# Reading a ParB Binder, One Mutation at a Time

The target is the chromosome partitioning protein ParB from Machinavirus, possibly just one domain of it. ParB proteins help partition DNA to daughter cells.

Target sequence: MGTYREGPESTVTHRSHDYSVDALLDIAERHSLVQIPVSRIEWILNETTLDDERVKNADTDYPIIVLHEGSLYIVLDGAHRLAKAVAEGRDTIAAKILVPANLPKPVR

The binder is a 77-residue helical minibinder.

Starting binder sequence: MVERIREKLKELIRNSKYKEYLIKSLKMLEKLEAHGRSDSEIIDVLIAANEMFIERNPGSPKVPAVRELIRFLRSLQ

In silico complex, binder last:
Amino acid sequence: MGTYREGPESTVTHRSHDYSVDALLDIAERHSLVQIPVSRIEWILNETTLDDERVKNADTDYPIIVLHEGSLYIVLDGAHRLAKAVAEGRDTIAAKILVPANLPKPVR
Amino acid sequence: MVERIREKLKELIRNSKYKEYLIKSLKMLEKLEAHGRSDSEIIDVLIAANEMFIERNPGSPKVPAVRELIRFLRSLQ
């Protein structure tokens, strides 16, 4: 049986640091599931490149990951799920909310 | 304070060939306003969104107009 290694991880850039999405998901598992108003976070979609097919097929039952930093709520993972929720006219979306102290060590 | 931001965005839109991006910022302002967000939150969101644009598009010809908007927004803080 050959040794299998994890392939390249998805990353998200926040304030010039790159974070592993897998690490964020691991941390977020310990956080409570909440419903966050779409209106607080949809601004991020103006700055996110989205694939229409991925938006259509997104599963909004999987909570997105949101960073609460000062007065800002910043989507770290789940932009396609958020875009789908917006397209459906939803008022809220399921999320796990982290604070800056929760962020893992950046990979870059 | 929102009215001053709206007027600045309208000015930049009139004077820039990058109207589509700046119109997105104006729509973002309008949505936040419609949801009753405070002036402070609106300013913070607009700054964050526009800084994110520059971070992701540092060579864009839109950057000077976006920097002008950020400078204006920071002057209101």

In the starting model, binder helices 2 and 3 make nearly all the contacts. They sit against a target helix running from Ser39 to Glu47, with the target's Trp43 near the middle. Around Trp43, the binder offers Met28, Val45, Ala48, Ala49 and Met52. Charged and polar partners surround this patch: binder Lys31 pairs with target Glu42, binder Glu41 with target Arg40, and binder Asp44 with target Ser71.

Structures and outcomes alike are computed, and no experiment has confirmed them. Each mutant is compared with the running best, which is at first the starting design.

## H35R/D44E

Binder His35, on helix 2, packs against target Ser39. Binder Asp44, on helix 3, hydrogen-bonds to target Ser71 and packs against Leu72. The mutant lengthens both side chains and makes position 35 firmly positive. Choose one label for H35R/D44E: beneficial, detrimental, or neutral.

Result: Detrimental, by prediction. The running best stays as it was.

Arg35 gains a salt bridge with target Glu42, and Glu44 keeps Asp44's contacts. However, binder Tyr21 loses its hydrogen bond to and packing on target Glu47, which may outweigh the gain. The two mutations can't be separated here.

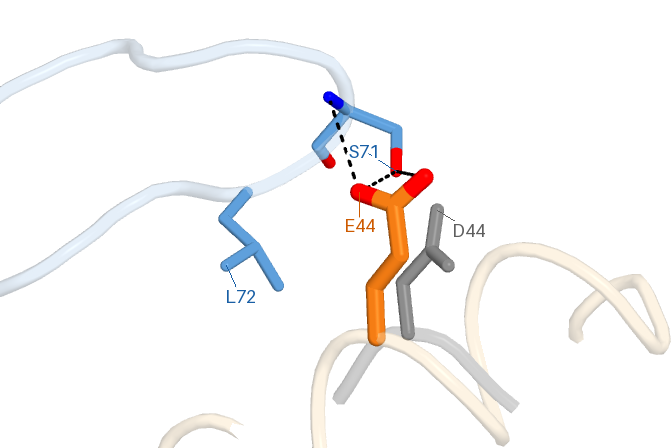
Close-up of D44E, with the old side chain in gray, the new one in orange and the target's Ser71 and Leu72 in blue. In every panel, a dashed line is a polar contact in that particular model; the description keeps to bonds found in a majority of the models.

## E41K/E51D

Both residues are on binder helix 3. Glu41 forms a salt bridge with target Arg40, while Glu51 only grazes target Arg15. E41K reverses a charge; E51D keeps the charge on a shorter side chain. Would this mutant leave the binder binding the target any differently from the running best?

Result: Yes, much more weakly, according to the model. The mutant is dropped.

Lys41 has only a marginal contact with target Ser71, and Asp51 has no steady contact. The likely problem is Lys41, whose positive charge would be unwelcome near Arg40, though E51D may contribute.

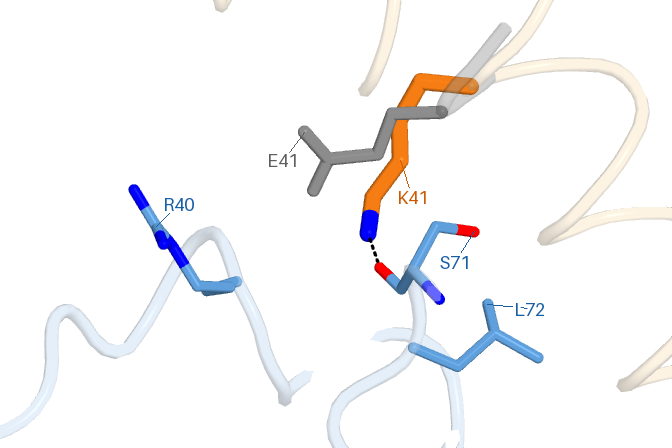
Close-up of E41K, with the target's Arg40, Ser71 and Leu72.

## K24H

Binder Lys24, on helix 2, packs against target Asn46. Histidine is shorter and mostly uncharged at neutral pH. Suppose you are working through a panel of designs: does K24H make the binder stick better to the target?

Result: No, it is predicted to make binding worse. Lys24 stays.

His24 finds no steady target contact, and binder Tyr21 no longer packs against target Glu47. A plausible reason is lost reach, since this mutation stands alone.

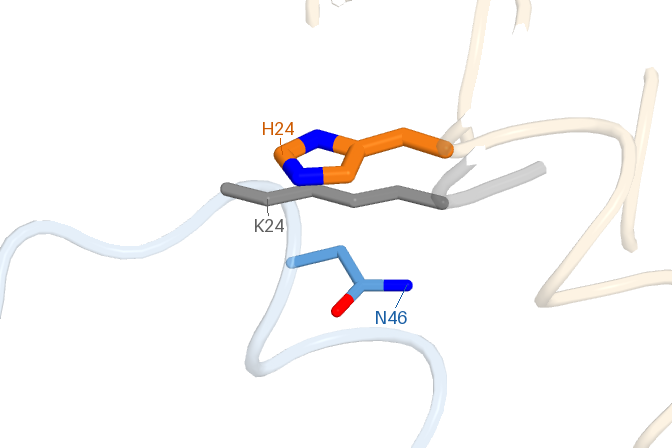
Close-up of K24H, with the target's Asn46.

## A48L

Binder Ala48, on helix 3, packs its small side chain against target Trp43 and Leu72. Leucine adds greasy bulk at the same spot. Is A48L beneficial, detrimental, or neutral?

Result: Neutral, as modelled. The running best is unchanged.

Leu48 keeps both contacts and adds target Ile74. Meanwhile, binder Tyr21 loses its hydrogen bond to and packing on target Glu47. The extra hydrophobic contact may be offset by that loss.

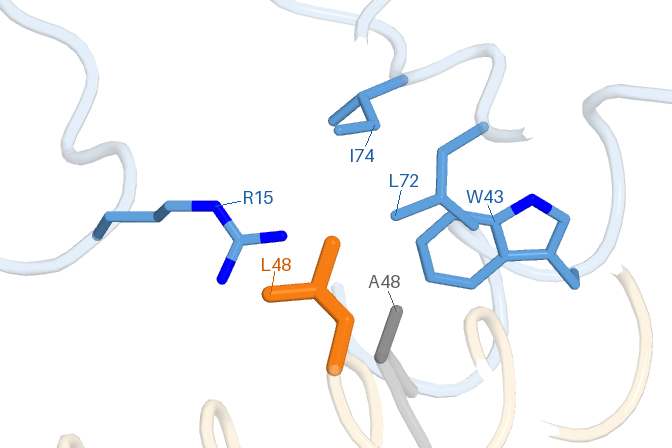
Close-up of A48L, with the target's Arg15, Trp43, Leu72 and Ile74.

## A49W/R56N

Binder Ala49 packs against target Trp43. Binder Arg56, further along helix 3, hydrogen-bonds to the backbone of target Glu47. The mutant puts a very large aromatic at 49 and a short, neutral side chain at 56. Would it bind any differently from the running best?

Result: Yes, far more weakly, in the prediction. Neither mutation is kept.

Trp49 touches more of the target, reaching Trp43, Asn46 and Glu47, while Asn56 swaps its old partner for target Met1. Tyr21 again loses Glu47. Trp49 may simply be too bulky for a site that held alanine, but R56N could share the blame.

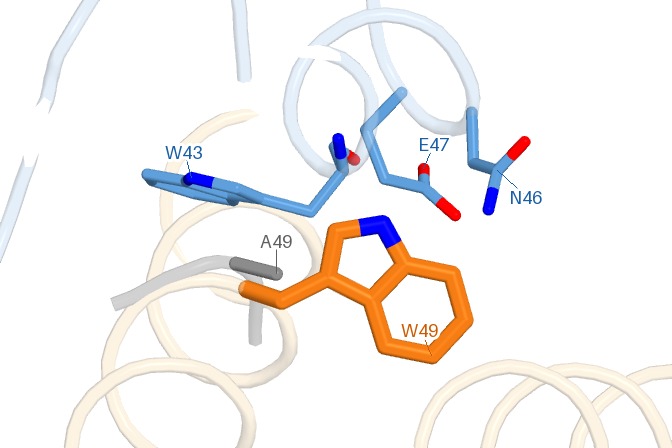
Close-up of A49W, with the target's Trp43, Asn46 and Glu47.

## N50G/R56K

Binder Asn50, on helix 3, has no steady target contact. Arg56 hydrogen-bonds to the backbone of target Glu47, and lysine keeps its positive charge. Does N50G/R56K make the binder stick better to the target?

Result: Yes, improved binding is predicted. Both mutations are carried forward.

Gly50 still touches nothing steadily, and Lys56 preserves the hydrogen bond. Binder Ala49 now also packs against target Glu47. These contacts explain little of the gain, and the pair can't be divided.

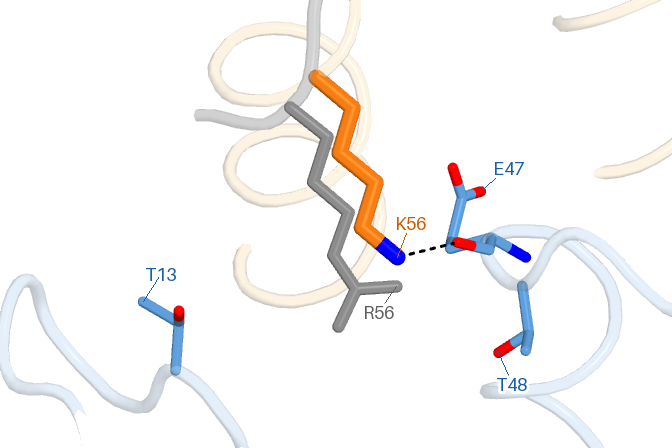
Close-up of R56K, with the target's Thr13, Glu47 and Thr48.

## M52F

Binder Met52, on helix 3, packs against target Trp43, Ile44 and Glu47. Phenylalanine is also hydrophobic, but trades a flexible chain for a rigid ring. Choose a label for M52F: beneficial, detrimental, or neutral.

Result: Detrimental, and strongly so, in the computed ranking. Met52 remains.

Phe52 keeps all three contacts and adds target Ile74, yet binder Tyr21 loses its contacts with target Glu47. The rigid ring may fit this crowded site less well than methionine.

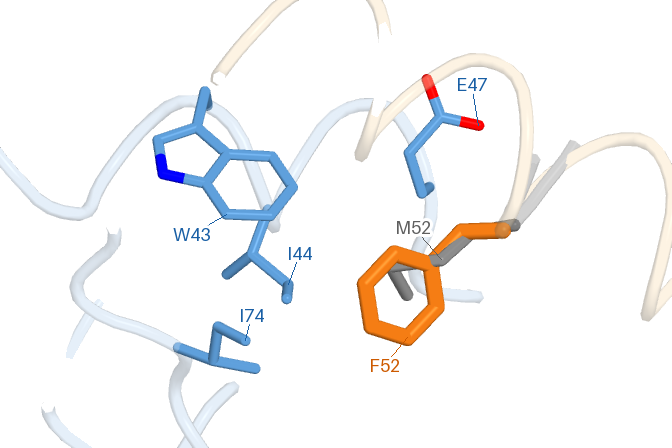
Close-up of M52F, with the target's Trp43, Ile44, Glu47 and Ile74.

## L32E/F53L

Binder Leu32, on helix 2, brushes target Ser39; binder Phe53, on helix 3, brushes target Glu47. One mutation introduces a negative charge, and the other trims an aromatic ring to a smaller hydrophobic. Would the binder bind any differently from the running best?

Result: Yes, more weakly, the model suggests. Both mutations are set aside.

Glu32 and Leu53 still make only slight contacts. Lys24 gains a salt bridge with target Glu47, but Arg37 loses its hydrogen bond to Ser39 and Ala48 its packing on Leu72. The contacts point both ways and don't settle the cause.

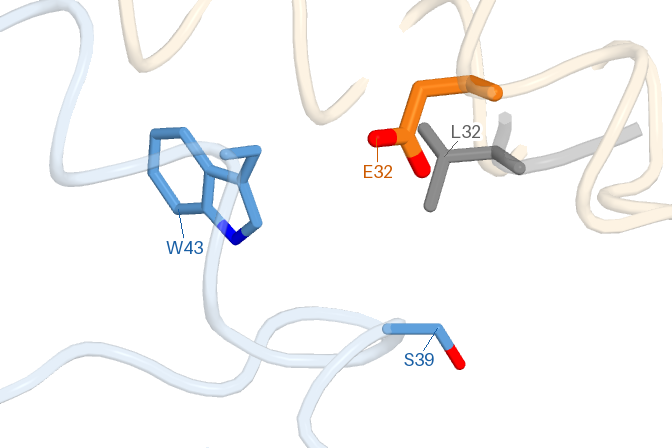
Close-up of L32E, with the target's Ser39 and Trp43.

## A48L, with N50G/R56K in place

The same mutation returns on a changed background. Binder Ala48 still packs against target Trp43 and Leu72. Does A48L make this version stick better to the target?

Result: Yes, tighter binding is expected. A48L joins N50G/R56K in the running best.

Leu48 again reaches Trp43, Leu72 and Ile74. This time no contacts are lost elsewhere, and binder Lys24 and Met28 both pack against target Asn46. Added hydrophobic contact probably helps when its neighbors stay in place.

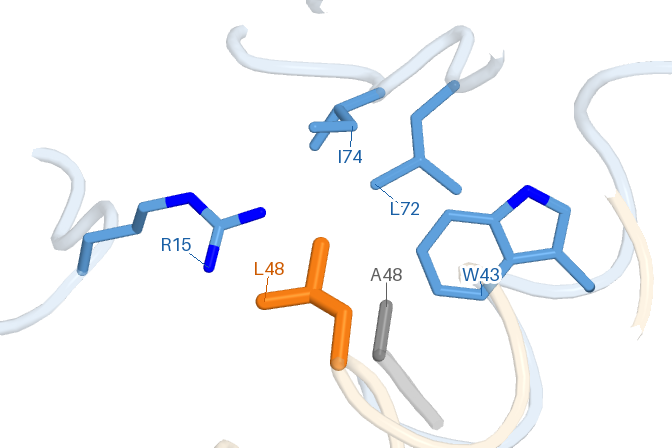
Close-up of A48L, with the target's Arg15, Trp43, Leu72 and Ile74.

## M52L/E55Y

Binder Met52 packs against target Trp43, Ile44 and Glu47, and binder Glu55 hydrogen-bonds to target Ser16. The mutant shortens the first side chain and replaces the second's charge with an aromatic ring. Beneficial, detrimental, or neutral?

Result: Detrimental by a wide margin, as predicted. The running best holds.

Leu52 now packs only against target Thr13, and Tyr55 against Thr13 and Ser16. Tyr21 and Lys56 lose their hydrogen bonds to Glu47. Losing Met52's grip on Trp43 is a likely factor, though E55Y changed too.

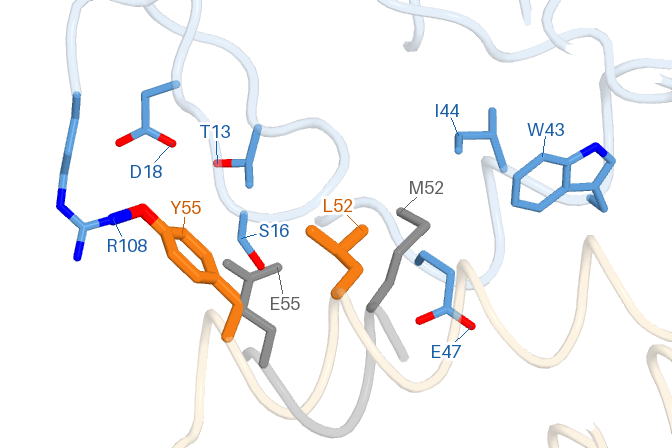
Close-up of M52L/E55Y, with the target's Thr13, Ser16, Asp18, Trp43, Ile44, Glu47 and Arg108.

## E41R/D44F

Binder Glu41 pairs with target Arg40, and binder Asp44 hydrogen-bonds to target Ser71 while packing against Leu72. The mutant replaces one acid with a positive charge and the other with an aromatic ring. Would binding differ from the running best?

Result: Yes, it is modelled as far weaker. Both acids stay.

The model can't place this mutant reliably on the target, so no new contacts can be read. Arg41 facing Arg40 would be a clash of like charges, a reasonable suspicion but not an isolated cause.

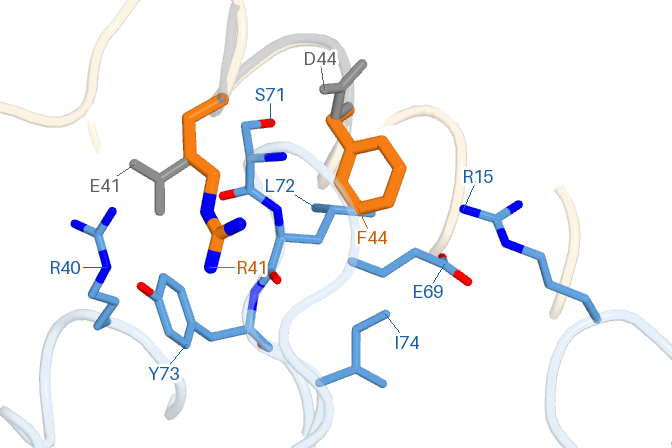
Close-up of E41R/D44F, laid onto the earlier design's pose, with the target's Arg15, Arg40, Glu69, Ser71, Leu72, Tyr73 and Ile74.

## R37N

Binder Arg37, in the loop after helix 2, hydrogen-bonds to target Ser39 and packs against target Arg40, despite their like charges. Asparagine is shorter and neutral. Does R37N make the binder stick better?

Result: No, the prediction is worse binding. Arg37 is retained.

Asn37 has no steady target contact. The lost contacts may matter, but the relief of like charges evidently isn't enough by itself.

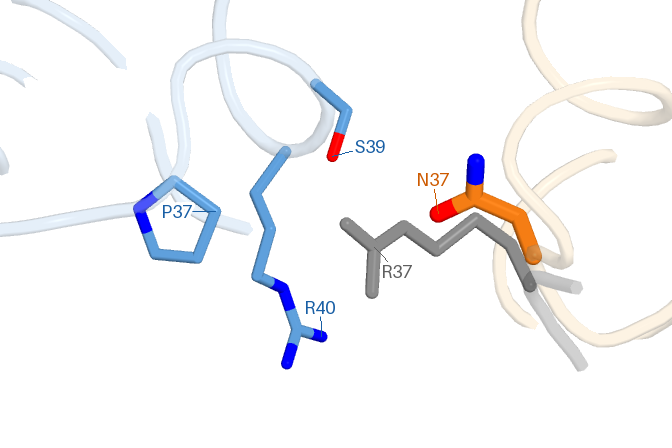
Close-up of R37N, with the target's Pro37, Ser39 and Arg40.

## Y18H/R37I

Binder Tyr18, in a loop, has no steady target contact. Arg37 is as before: bonded to target Ser39 and crowded against Arg40. Now it becomes a neutral, greasy isoleucine. Is Y18H/R37I beneficial, detrimental, or neutral?

Result: Beneficial, by prediction. Both mutations enter the running best.

His18 still touches nothing steadily, and Ile37 only skims Arg40. Since Asn37 also removed the charge and fared worse, charge relief can't be the whole story. The contacts don't reveal the reason, or which mutation helps.

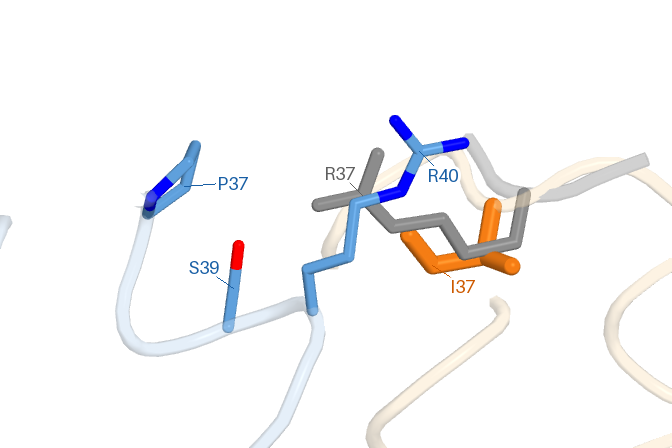
Close-up of R37I, with the target's Pro37, Ser39 and Arg40.

## K10E/R74K

Binder Lys10, on helix 1, and Arg74, on helix 4, both lack steady target contacts. K10E reverses a charge, while R74K preserves one. Would the mutant bind differently from the running best?

Result: No, essentially no differently, as computed. The running best stands.

Neither new side chain gains a steady contact, which fits positions away from the interface.

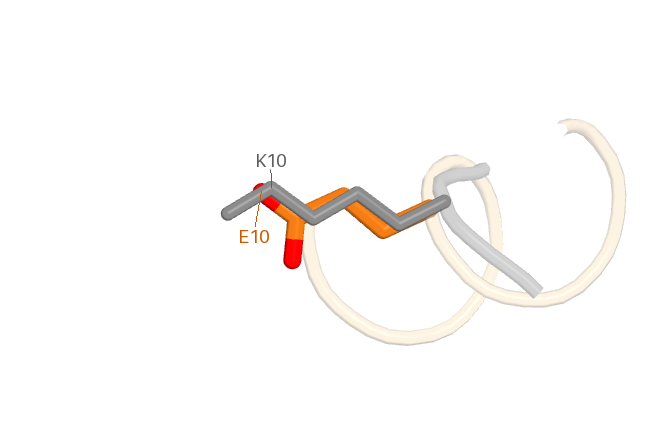
Close-up of K10E, with no target residue close enough to be drawn.

## E30N/L32M

On binder helix 2, Glu30 has no steady target contact and Leu32 only brushes target Ser39. The mutant removes a charge and swaps one hydrophobic for another. Does it make the binder stick better?

Result: No, predicted binding stays roughly where it was. Neither mutation is adopted.

Neither Asn30 nor Met32 makes a steady contact. Lys24 loses its contacts with target Asn46 and Glu47, and Met28 its packing on Asn46, yet the outcome hardly moves. The contacts don't explain why.

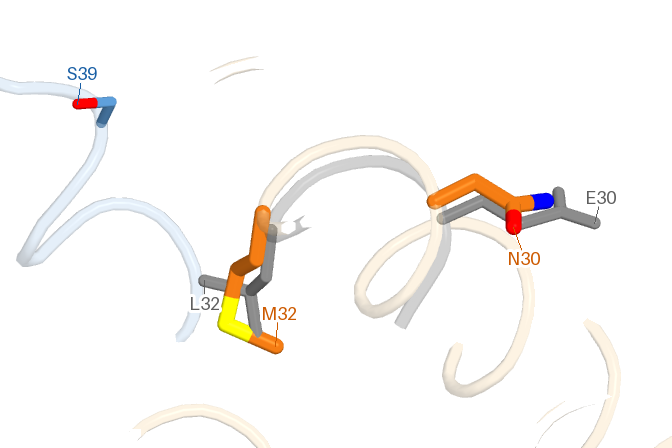
Close-up of E30N/L32M, with the target's Ser39.

## L32M/R74K

Binder Leu32 lightly touches target Ser39, and Arg74 has no steady contact. Both replacements preserve the general character of the side chain. Beneficial, detrimental, or neutral?

Result: Neutral, in the model's estimate. The running best is unchanged.

Met32 and Lys74 make no steady contacts. Lys24 loses its salt bridge with target Glu47 and Met28 its packing on Asn46, again without a clear penalty. Conservative swaps at the edge seem to be tolerated.

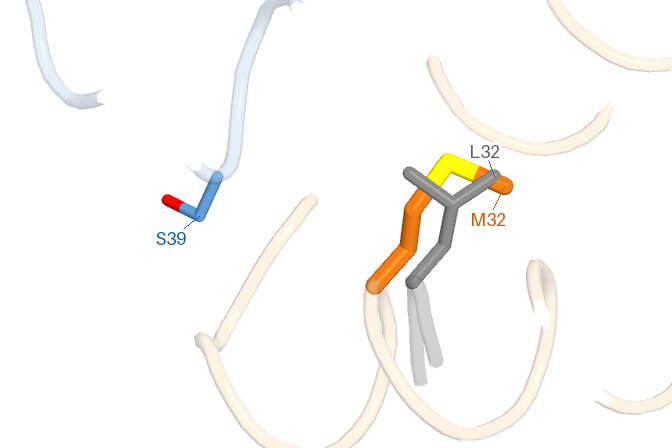
Close-up of L32M, with the target's Ser39.

## The overall best

The overall best carries Y18H, R37I, A48L, N50G and R56K, and is predicted to bind far better than the starting design.

Final binder sequence: MVERIREKLKELIRNSKHKEYLIKSLKMLEKLEAHGISDSEIIDVLILAGEMFIEKNPGSPKVPAVRELIRFLRSLQ

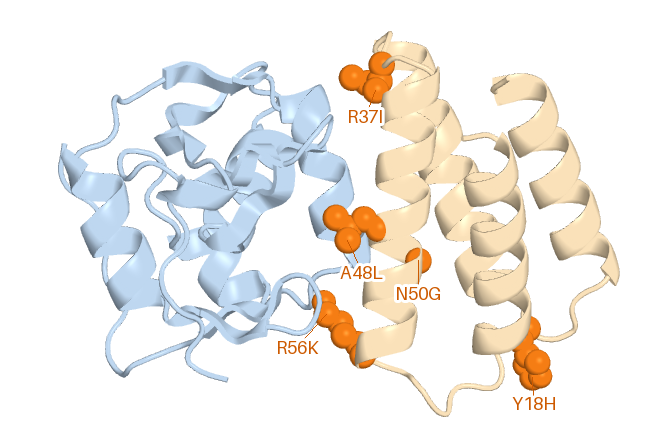
The whole final complex, with the target in pale blue, the binder in pale orange and the side chains that differ from the start as orange spheres.

## What this target wants from a binder

The predictions favor a hydrophobic patch around target Trp43, built from binder Met28, Val45, Leu48, Ala49 and Met52. Size needs care. Leucine at 48 helps only on the later background, phenylalanine at 52 is strongly disfavored, and tryptophan at 49 fares badly alongside R56N.

Around that patch, they favor charges that complement the target. Acids suit binder positions 41 and 44, near target Arg40 and Ser71. Positive charge at 41 is best avoided, though both mutants that tried it carried a second mutation. Lysine suits position 24, near Asn46 and Glu47, and Lys31 pairs with Glu42. Lysine at 56 keeps the hydrogen bond to Glu47's backbone.

Position 37 remains puzzling: asparagine looks worse, while isoleucine looks better together with Y18H. Changes tried at positions 10, 30 and 74 appear neutral, as does methionine at 32.

The broader lesson is to judge a mutation by what its neighbors keep as well as what it touches. Several mutants gain contacts and still score as weaker binders in the predictions.